# Designing a nanobody against 7,8-dihydroneopterin aldolase

The target is 7,8-dihydroneopterin aldolase from a Chloroflexota bacterium: MNHSSDRIILNEMNFFAYHGVYPDEKKNGQNFIVDLELYTDLSTAGKSDNLKHTIDYSNVYEIIKQIMETSSKNLLESLCEEISKTLLESFKISSVRIKIKKPDIKLSGDEIGYAAIEIFRTKI

The starting nanobody, numbered sequentially along its chain, is: QVQLVESGGALVQPGGSLRLSCAASGFTFSIGYSRWYRQAPGKEREWVAGMNSKASSKSYEDSVKGRFTISRDDARNTVYLQMNSLKPEDTAVYYCNVIGQEQYWGQGTQVTVSS

Modelled complex:
């Protein structure tokens, strides 16, 4: 049986951090919202009821929090690349989808809902 | 089973240097996301430095930037924290941590910076 669509989902993770190209962003910080999908076969853990057969999403969250709160990137693209690379290296997953939003962004002085970057990366 | 064992903690004078070591044993797999934490008496444990599994990305808490360096020797399966220009404020128990599929902590090593 092919379970290639199986995934673990962590959505709406909120972090206050200092990412951005503008001086105001680097000095004042803002909220970022992260959505994440980790692609991995869940069938073994589903049969065994054993945490060692899946991904402990508490550890995933902790790594994301570490990167979001202890780094300062200019671009959301760079932040997405670092998080995806770290997760693919640290967990038994085949691919990851990550989206990072700036929900409090203003463009030309106007508030909009959000700006976001979403990427999909596969373990090589 | 994986174990993390820190060593190298000592009493040093302000301005001195120490290198902490964290040796991993139990598995042949790569160490995950490596971190150093410290805890001063009566304070919360705080993050000090981190390094990804390829050692291509390293990060530091602001108060230690430029003074501390995290590194790794893969042949010895050991992570290091080189601490230079030590200050009394660096006095703490230092803990090694690795996080990924599993999370592992060492027992800690005491660093005391005092004249």
């Amino acid at each position: 049986m092919n379970h290639s669509s199986d995934r673990i989902i962590l959505n709406e993770m909120n972090f206050f951090a200092y990412h951005g190209v503008y001086p105001d962003e680097k000095k004042n910080g803002q909220n970022f919202i992260v959505d994440l999908e980790l692609y991995t076969d869940l069938s073994t853990a589903g049969k065994s009821d054993n945490l060692k057969h899946t991904i402990d999403y508490s550890n995933v969250y902790e790594i994301i929090k570490q990167i979001m709160e202890t780094s300062s990137k200019n671009l959301l693209e760079s932040l997405c690349e670092e998080i995806s690379k770290t997760l693919l290296e640290s967990f038994k997953i085949s691919s990851v989808r990550i989206k990072i939003k700036k929900p409090d962004i203003k463009l030309s002085g106007d508030e909009i809902g959000y700006a976001a970057i979403e990427i999909f990366r596969t373990k090589i | 089973q994986v174990q993390l064992v820190e060593s190298g903690g000592a009493l040093v004078q302000p301005g001195g240097s120490l290198r902490l070591s964290c040796a991993a044993s139990g598995f042949t797999f790569s160490i995950g996301y490596s971190r150093w934490y410290r805890q001063a008496p009566g304070k919360e444990r705080e993050w000090v430095a981190g390094m990804n599994s390829k050692a291509s990305s390293k990060s530091y808490e602001d108060s230690v930037k430029g003074r501390f360096t995290i590194s790794r020797d893969d042949a010895r399966n050991t992570v290091y924290l080189q601490m230079n220009s030590l200050k009394p404020e660096d006095t703490a128990v230092y803990y090694c941590n690795v996080i990924g599929q599993e999370q592992y902590w060492g027992q800690g090593t005491q660093v005391t910076v005092s004249s």

All structures and binding outcomes here are computed predictions, not measurements.

## CDR2 and CDR3

The binder's Ser56, in CDR2, only grazes the target's Lys85. How does predicted binding shift, if at all, with Ser56 to Arg?

It shifts downward, so the starting design remains the incumbent, the best design so far. Arginine brings a positive charge close to that of Lys85, and repulsion is the likely cause.

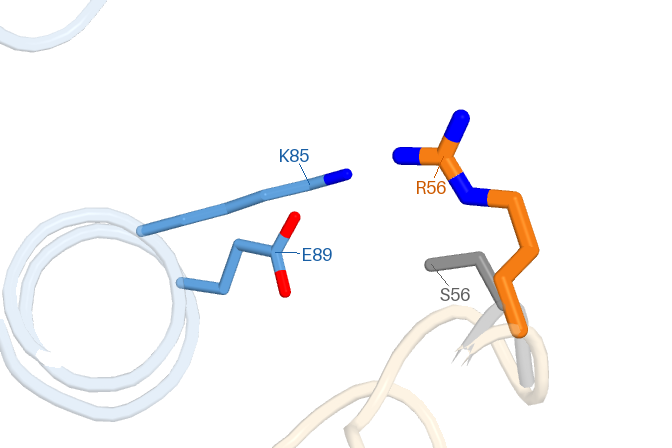
Ser56 to Arg near the target's Lys85 and Glu89, with the old side chain gray, the new one orange and target residues blue. Here and below, any dashes link polar atoms that lie close in one sampled model; the discussion ignores those that don't recur across predictions.

In CDR3, Gln101 makes a backbone-to-backbone hydrogen bond with the target's Ser90, rests against Phe91 and Lys92, and bonds to the Lys92 backbone. Is Gln101 to His a predicted improvement or a regression?

A large regression, and the incumbent stays. Histidine keeps only the Ser90 bond. Elsewhere, the binder's Tyr33 leaves the target's Thr86, and its Gln103 loses a hydrogen bond to the target's Glu62. The ring probably cannot reproduce the reach of glutamine's flexible amide.

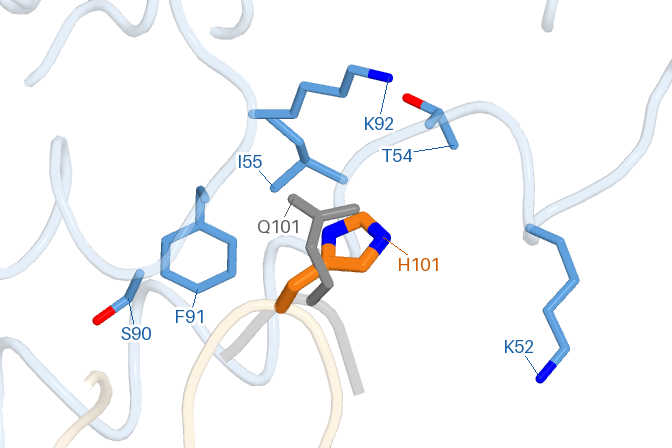
Gln101 to His beside the target's Ser90, Phe91 and Lys92.

Asn52 in CDR2 lies at the fringe of the target's Lys85 and Glu89. Should we expect Asn52 to Ser to boost binding?

No, expect essentially no change, so Asn52 stays. Serine retains only a faint contact with Glu89, and there seems to be little here for a shorter side chain to lose.

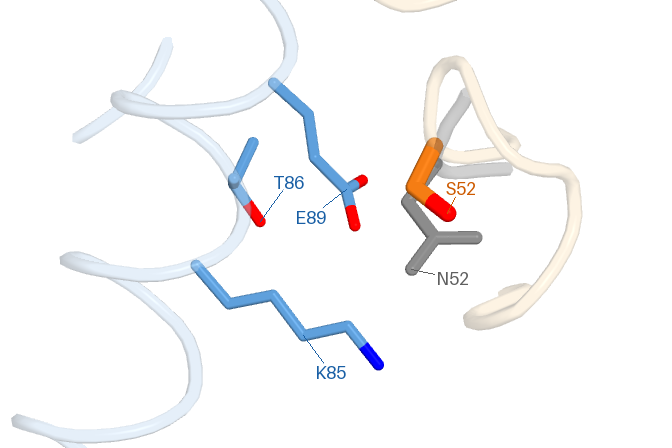
Asn52 to Ser near the target's Lys85, Thr86 and Glu89.

The binder's Ser59 brushes the target's Thr70, while its Gln101 holds the target's Ser90, Phe91 and Lys92. Is a candidate combining Ser59 to Gly with Gln101 to Asn predicted to improve on the incumbent?

No, it is a step backward, and neither substitution is kept. Both new residues preserve the old contacts. The binder's Asn52 and Ser57 gain packing on the target's Thr86 and Glu82, respectively, but its Gln103 loses the bond to the target's Glu62. That loss may contribute, though the two substitutions cannot be judged separately.

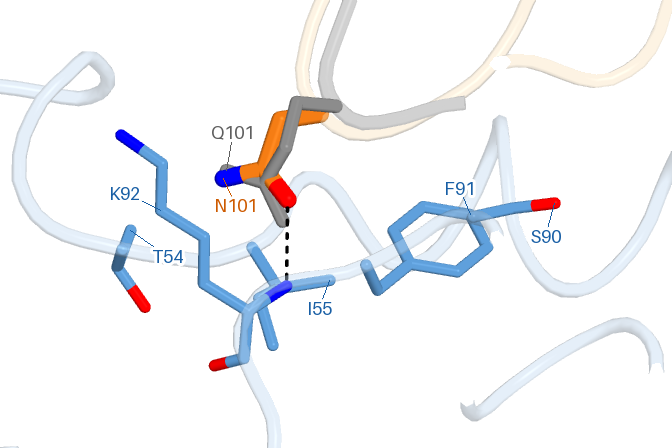
Gln101 to Asn beside the target's Ser90, Phe91 and Lys92.

## The CDR3 backbone

The binder's Gly100 hydrogen-bonds through its backbone to the target's Asn59. Does Gly100 to Ile improve predicted binding, or is it a liability?

It is a severe liability and is dropped. The candidate has no reliable modelled placement on the target, so its contacts cannot be read. A branched side chain may not fit where the backbone approaches so closely.

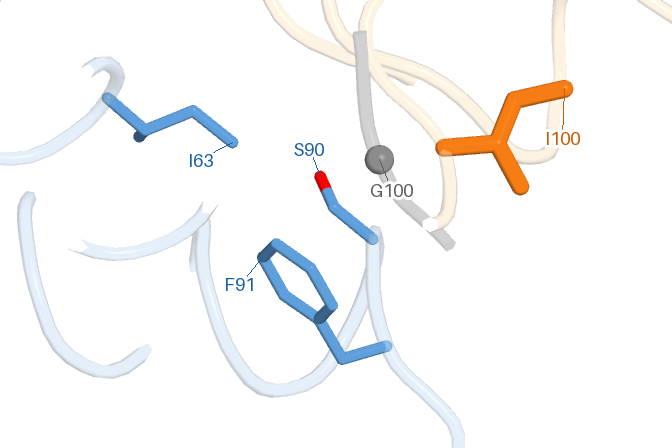
Gly100 to Ile, laid onto the earlier design's pose, near the target's Ile63, Ser90 and Phe91.

Tyr33 in CDR1 lies against the target's Gln66 and Thr86, and the binder's Gly100 bonds to the target's Asn59. Which way, if any, does predicted binding move with Tyr33 to Ser plus Gly100 to Asp?

It moves sharply downward, and the incumbent stands. How this candidate would dock is uncertain. Lost aromatic packing, a charge crowded into the interface, or both could be responsible.

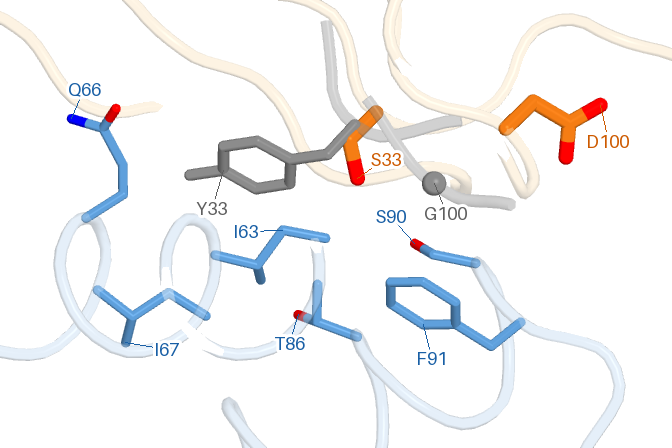
Tyr33 to Ser and Gly100 to Asp, laid onto the earlier design's pose, near the target's Ile63, Gln66, Thr86 and Ser90.

Should we expect a boost from Gly100 to Gln alone, which adds a flexible, neutral side chain at the backbone contact with the target's Asn59?

No, expect a steep decline, so glycine stays. Again the model finds no convincing arrangement. A polar residue fares poorly just as a greasy one does, which suggests a problem of space or backbone shape.

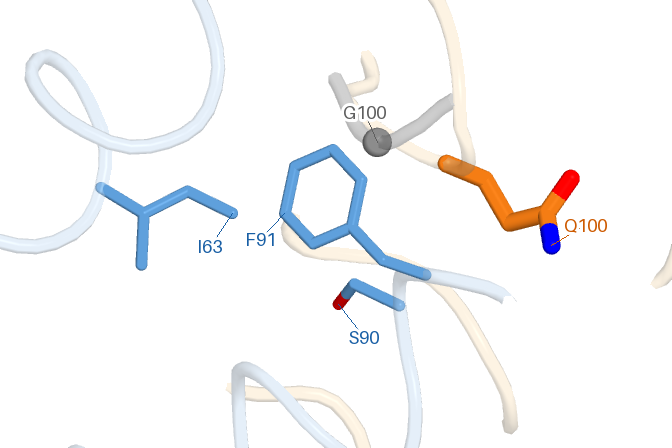
Gly100 to Gln near the target's Ile63, Ser90 and Phe91.

Gly100 to Arg puts a long, positive side chain at that same contact with the target's Asn59. Is it a predicted improvement over the incumbent?

No, it is a long step backward and is discarded. Arginine lies against the target's Ser90, but the backbone bond to Asn59 is gone. Glycine, having no side chain, probably permits a close approach or a turn that these replacements cannot.

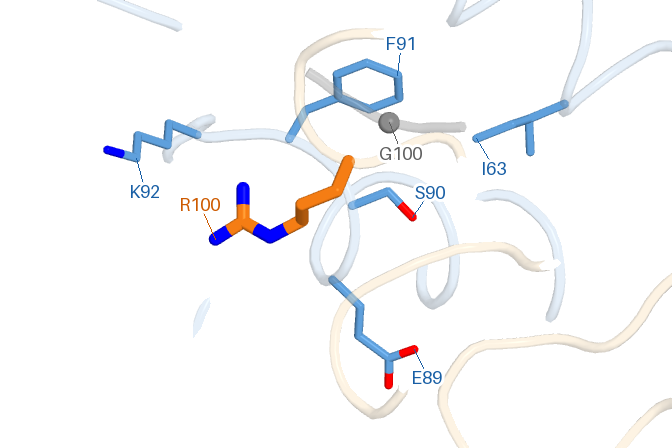
Gly100 to Arg near the target's Ile63, Glu89, Ser90 and Phe91.

## Around the target's Glu89 and Ser90

Ser53 in CDR2 hydrogen-bonds to the target's Glu89. Does Ser53 to Pro help predicted binding, or hurt it?

It helps, and this candidate becomes the incumbent. Proline gives up the hydrogen bond and packs against Glu89 instead. Its ring restricts the backbone and may hold CDR2 in a shape that suits the target's helix.

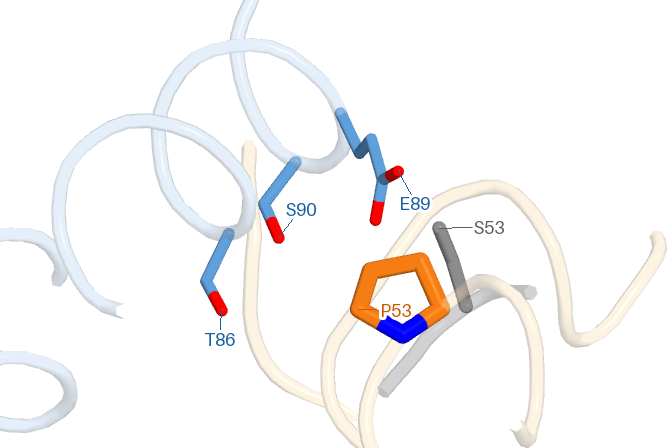
Ser53 to Pro beside the target's Thr86, Glu89 and Ser90.

The binder's Gln101 still engages the target's Ser90, Phe91 and Lys92. For modelled binding, is Gln101 to Tyr an improvement or a regression?

A large regression, so glutamine stays. Tyrosine keeps the Ser90 bond and Phe91 packing, bonds to the backbones of the target's Lys52 and Thr54, and leans on Thr54. However, it lets go of Lys92, and the binder's Tyr33 loses packing on the target's Ile63. Histidine also gives up Lys92, which suggests that new contacts do not readily make up for that hold.

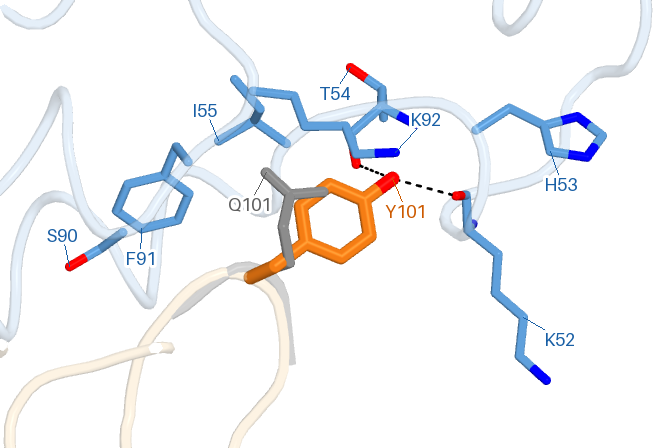
Gln101 to Tyr among the target's Lys52, Thr54, Ser90, Phe91 and Lys92.

Ile31 in CDR1 skims the target's Glu89 and Ser90, while Gln103 in CDR3 hydrogen-bonds to the target's Glu62. Should we expect Ile31 to Arg together with Gln103 to Asn to boost binding?

Yes, a boost is predicted, and both pass into the new incumbent. Arg31 still only skims the same residues, and Asn103 trades the hydrogen bond for slight contact with the target's Asn59 and Glu62. The binder's Pro53 gains packing on the target's Thr86. These contacts do not clearly explain the gain, and neither substitution can take the credit alone.

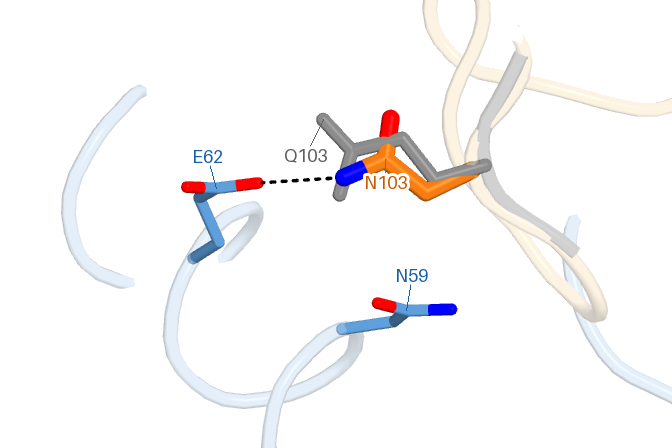
Gln103 to Asn near the target's Asn59 and Glu62.

The binder's Gly32 just reaches the target's Ser90, and its Lys54 packs against the target's Glu89 and forms a salt bridge with it. Is Gly32 to Ala plus Lys54 to Ser expected to beat the incumbent?

No, it falls behind, and both are dropped. Ala32 makes no lasting target contact, Ser54 offers Glu89 only a hydrogen bond, and the binder's Pro53 exchanges the target's Thr86 for Ser90. Losing the charge pair is a plausible cause, although alanine may also disturb CDR1.

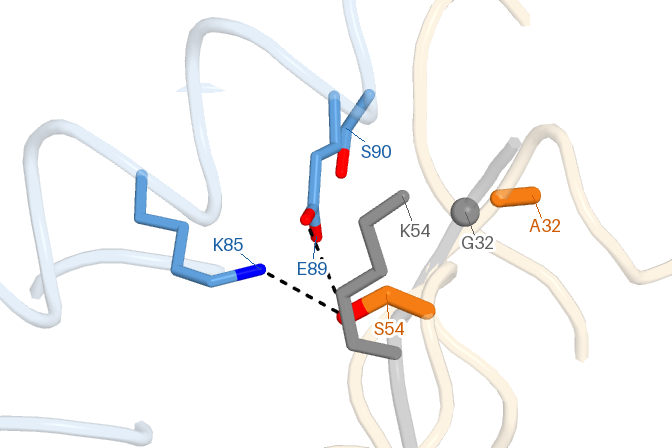
Lys54 to Ser and Gly32 to Ala near the target's Lys85, Glu89 and Ser90.

The incumbent's Pro53 sits against the target's Thr86 and Glu89. How does predicted binding shift, if at all, with Pro53 to Ser, which restores the starting residue?

It shifts far downward, so proline stays. Serine recovers its hydrogen bond to Glu89 but loses the packing on both residues. This supports the inference that proline's shape and stiffness are worth more here than a polar bond.

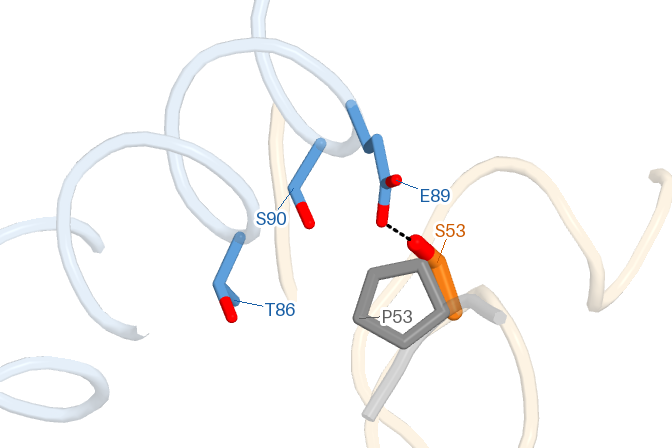
Pro53 to Ser beside the target's Thr86, Glu89 and Ser90.

## The edges of the interface

The binder's Ser59 has only a glancing contact with the target's Thr70. Is Ser59 to Asn a predicted improvement or a regression?

Neither; it performs on par, and serine stays. Asparagine settles against the target's Thr70 and Ser71, but such peripheral packing apparently adds little.

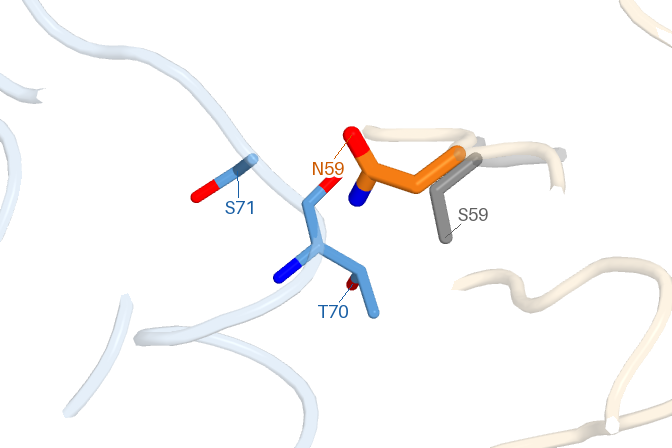
Ser59 to Asn beside the target's Thr70 and Ser71.

Glu102 in CDR3 lightly touches the target's Lys52 and Asn59. Should we expect Glu102 to Asn to strengthen binding?

No, expect about the same, and the incumbent is retained. Asn102 grazes only Asn59, while the binder's Gln101 gains a bond to the target's Thr54 backbone and loses its packing on the target's Phe91. The negative charge seems dispensable, or these small changes may cancel.

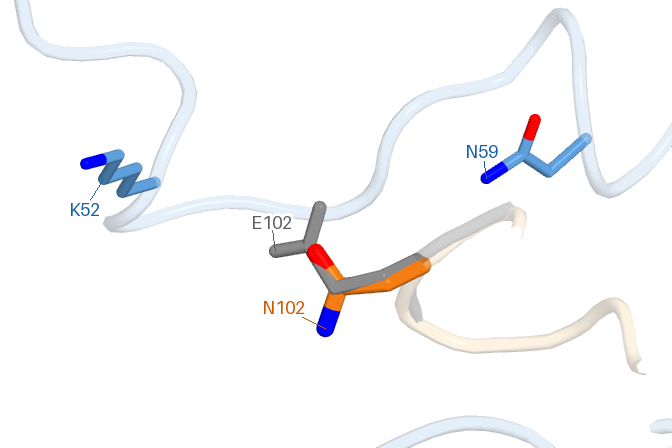
Glu102 to Asn near the target's Lys52 and Asn59.

## The helices facing CDR1 and CDR2

The binder's Lys54 meets the target's Glu89 through packing and a salt bridge. Is Lys54 to Arg an improvement over the incumbent in predicted binding?

Yes, and it becomes the new incumbent. Arginine forms salt bridges with the target's Glu82 and Glu89 and lies along Lys85 and Glu89. The binder's Asn52 replaces its Ser57 as a hydrogen-bond partner for Glu82, and its Gln101 trades packing on the target's Phe91 for a bond to the Thr54 backbone. Arginine's longer reach and broad charged group probably help by engaging both glutamates.

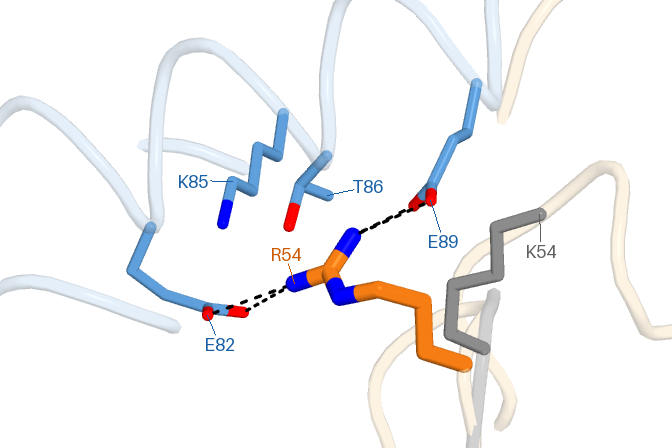
Lys54 to Arg beside the target's Glu82, Lys85, Thr86 and Glu89.

The binder's Tyr33 now rests on the target's Ile63 and Gln66. Does Tyr33 to Phe improve predicted binding, or is it a liability?

Neither; it is neutral, and tyrosine stays. Phenylalanine keeps both contacts and adds the target's Ile67. The ring appears to do the work, with little help from the hydroxyl.

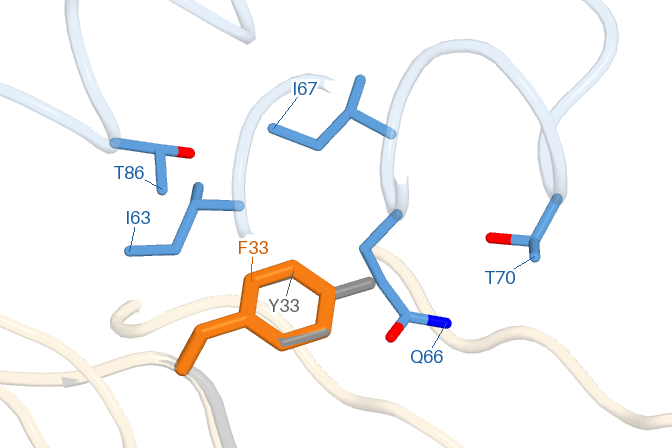
Tyr33 to Phe near the target's Ile63, Gln66 and Ile67.

Tyr33 to Lys swaps that ring on the target's Ile63 and Gln66 for a flexible, charged chain. Does predicted binding shift, and in which direction?

It shifts downward, and the substitution is not kept. Lysine leaves both residues for the target's Thr86. The binder's Asn52 also moves to Thr86, giving up the target's Glu82, while its Pro53 slips from Thr86 to Ser90 and its Arg35 loses a hydrogen bond to Gln66. This partly hydrophobic patch probably suits a flat ring better than a charge.

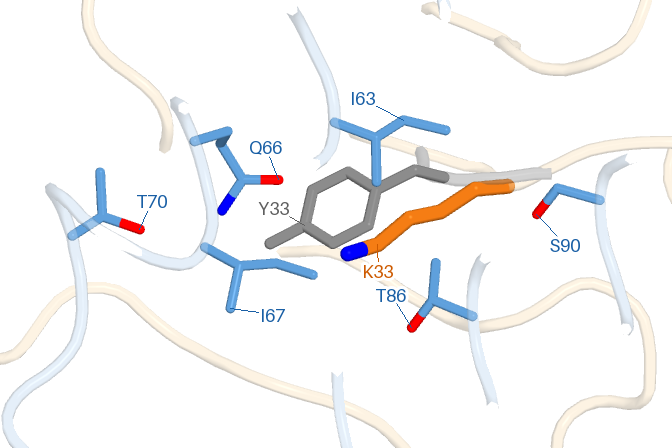
Tyr33 to Lys near the target's Ile63, Gln66, Thr86 and Ser90.

## What the target wants from a binder

The best design overall carries Ile31 to Arg, Ser53 to Pro, Lys54 to Arg and Gln103 to Asn. It is predicted to bind far better than the starting nanobody, and its interface is modelled with confidence.

Its sequence is: QVQLVESGGALVQPGGSLRLSCAASGFTFSRGYSRWYRQAPGKEREWVAGMNPRASSKSYEDSVKGRFTISRDDARNTVYLQMNSLKPEDTAVYYCNVIGQENYWGQGTQVTVSS

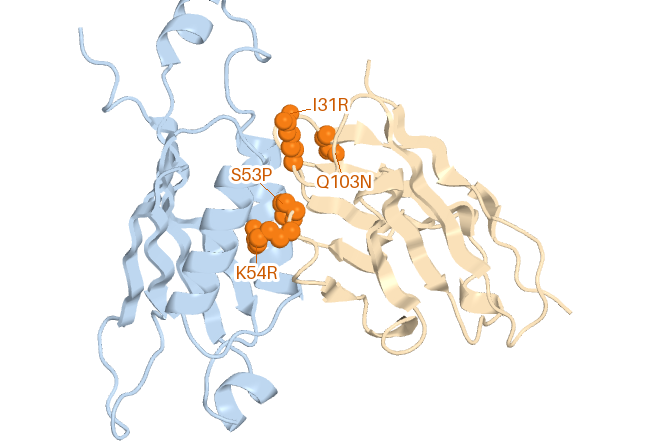
The whole final complex, with the target pale blue, the binder pale orange and side chains that differ from the start as orange spheres.

In CDR2, the predictions favor a rigid proline at position 53 against the target's Thr86 and Glu89, and an arginine at 54 spanning the target's Glu82 and Glu89. Positive charge needs careful placement, since arginine at binder position 56, beside the target's Lys85, is disfavored.

In CDR3, they favor glycine at 100, whose backbone bonds to the target's Asn59, and glutamine at 101, which bonds to the target's backbone at Thr54, Ser90 and Lys92. They argue against bulky side chains at 100 and rings at 101.

In CDR1, they favor tyrosine or phenylalanine over lysine at 33, facing the target's Ile63 and Gln66. The binder's Arg31 and Asn103 are supported only as a pair, and the single polar substitutions tried at its positions 52, 59 and 102 make little predicted difference.

The binder's Arg35, Trp47 and Ile99 are never varied, so their value is inferred from contacts alone. The model places a positive charge against the target's Glu62, a broad ring over its Gln66 and Thr70, and a hydrophobic side chain against its Asn59, Glu62 and Ile63.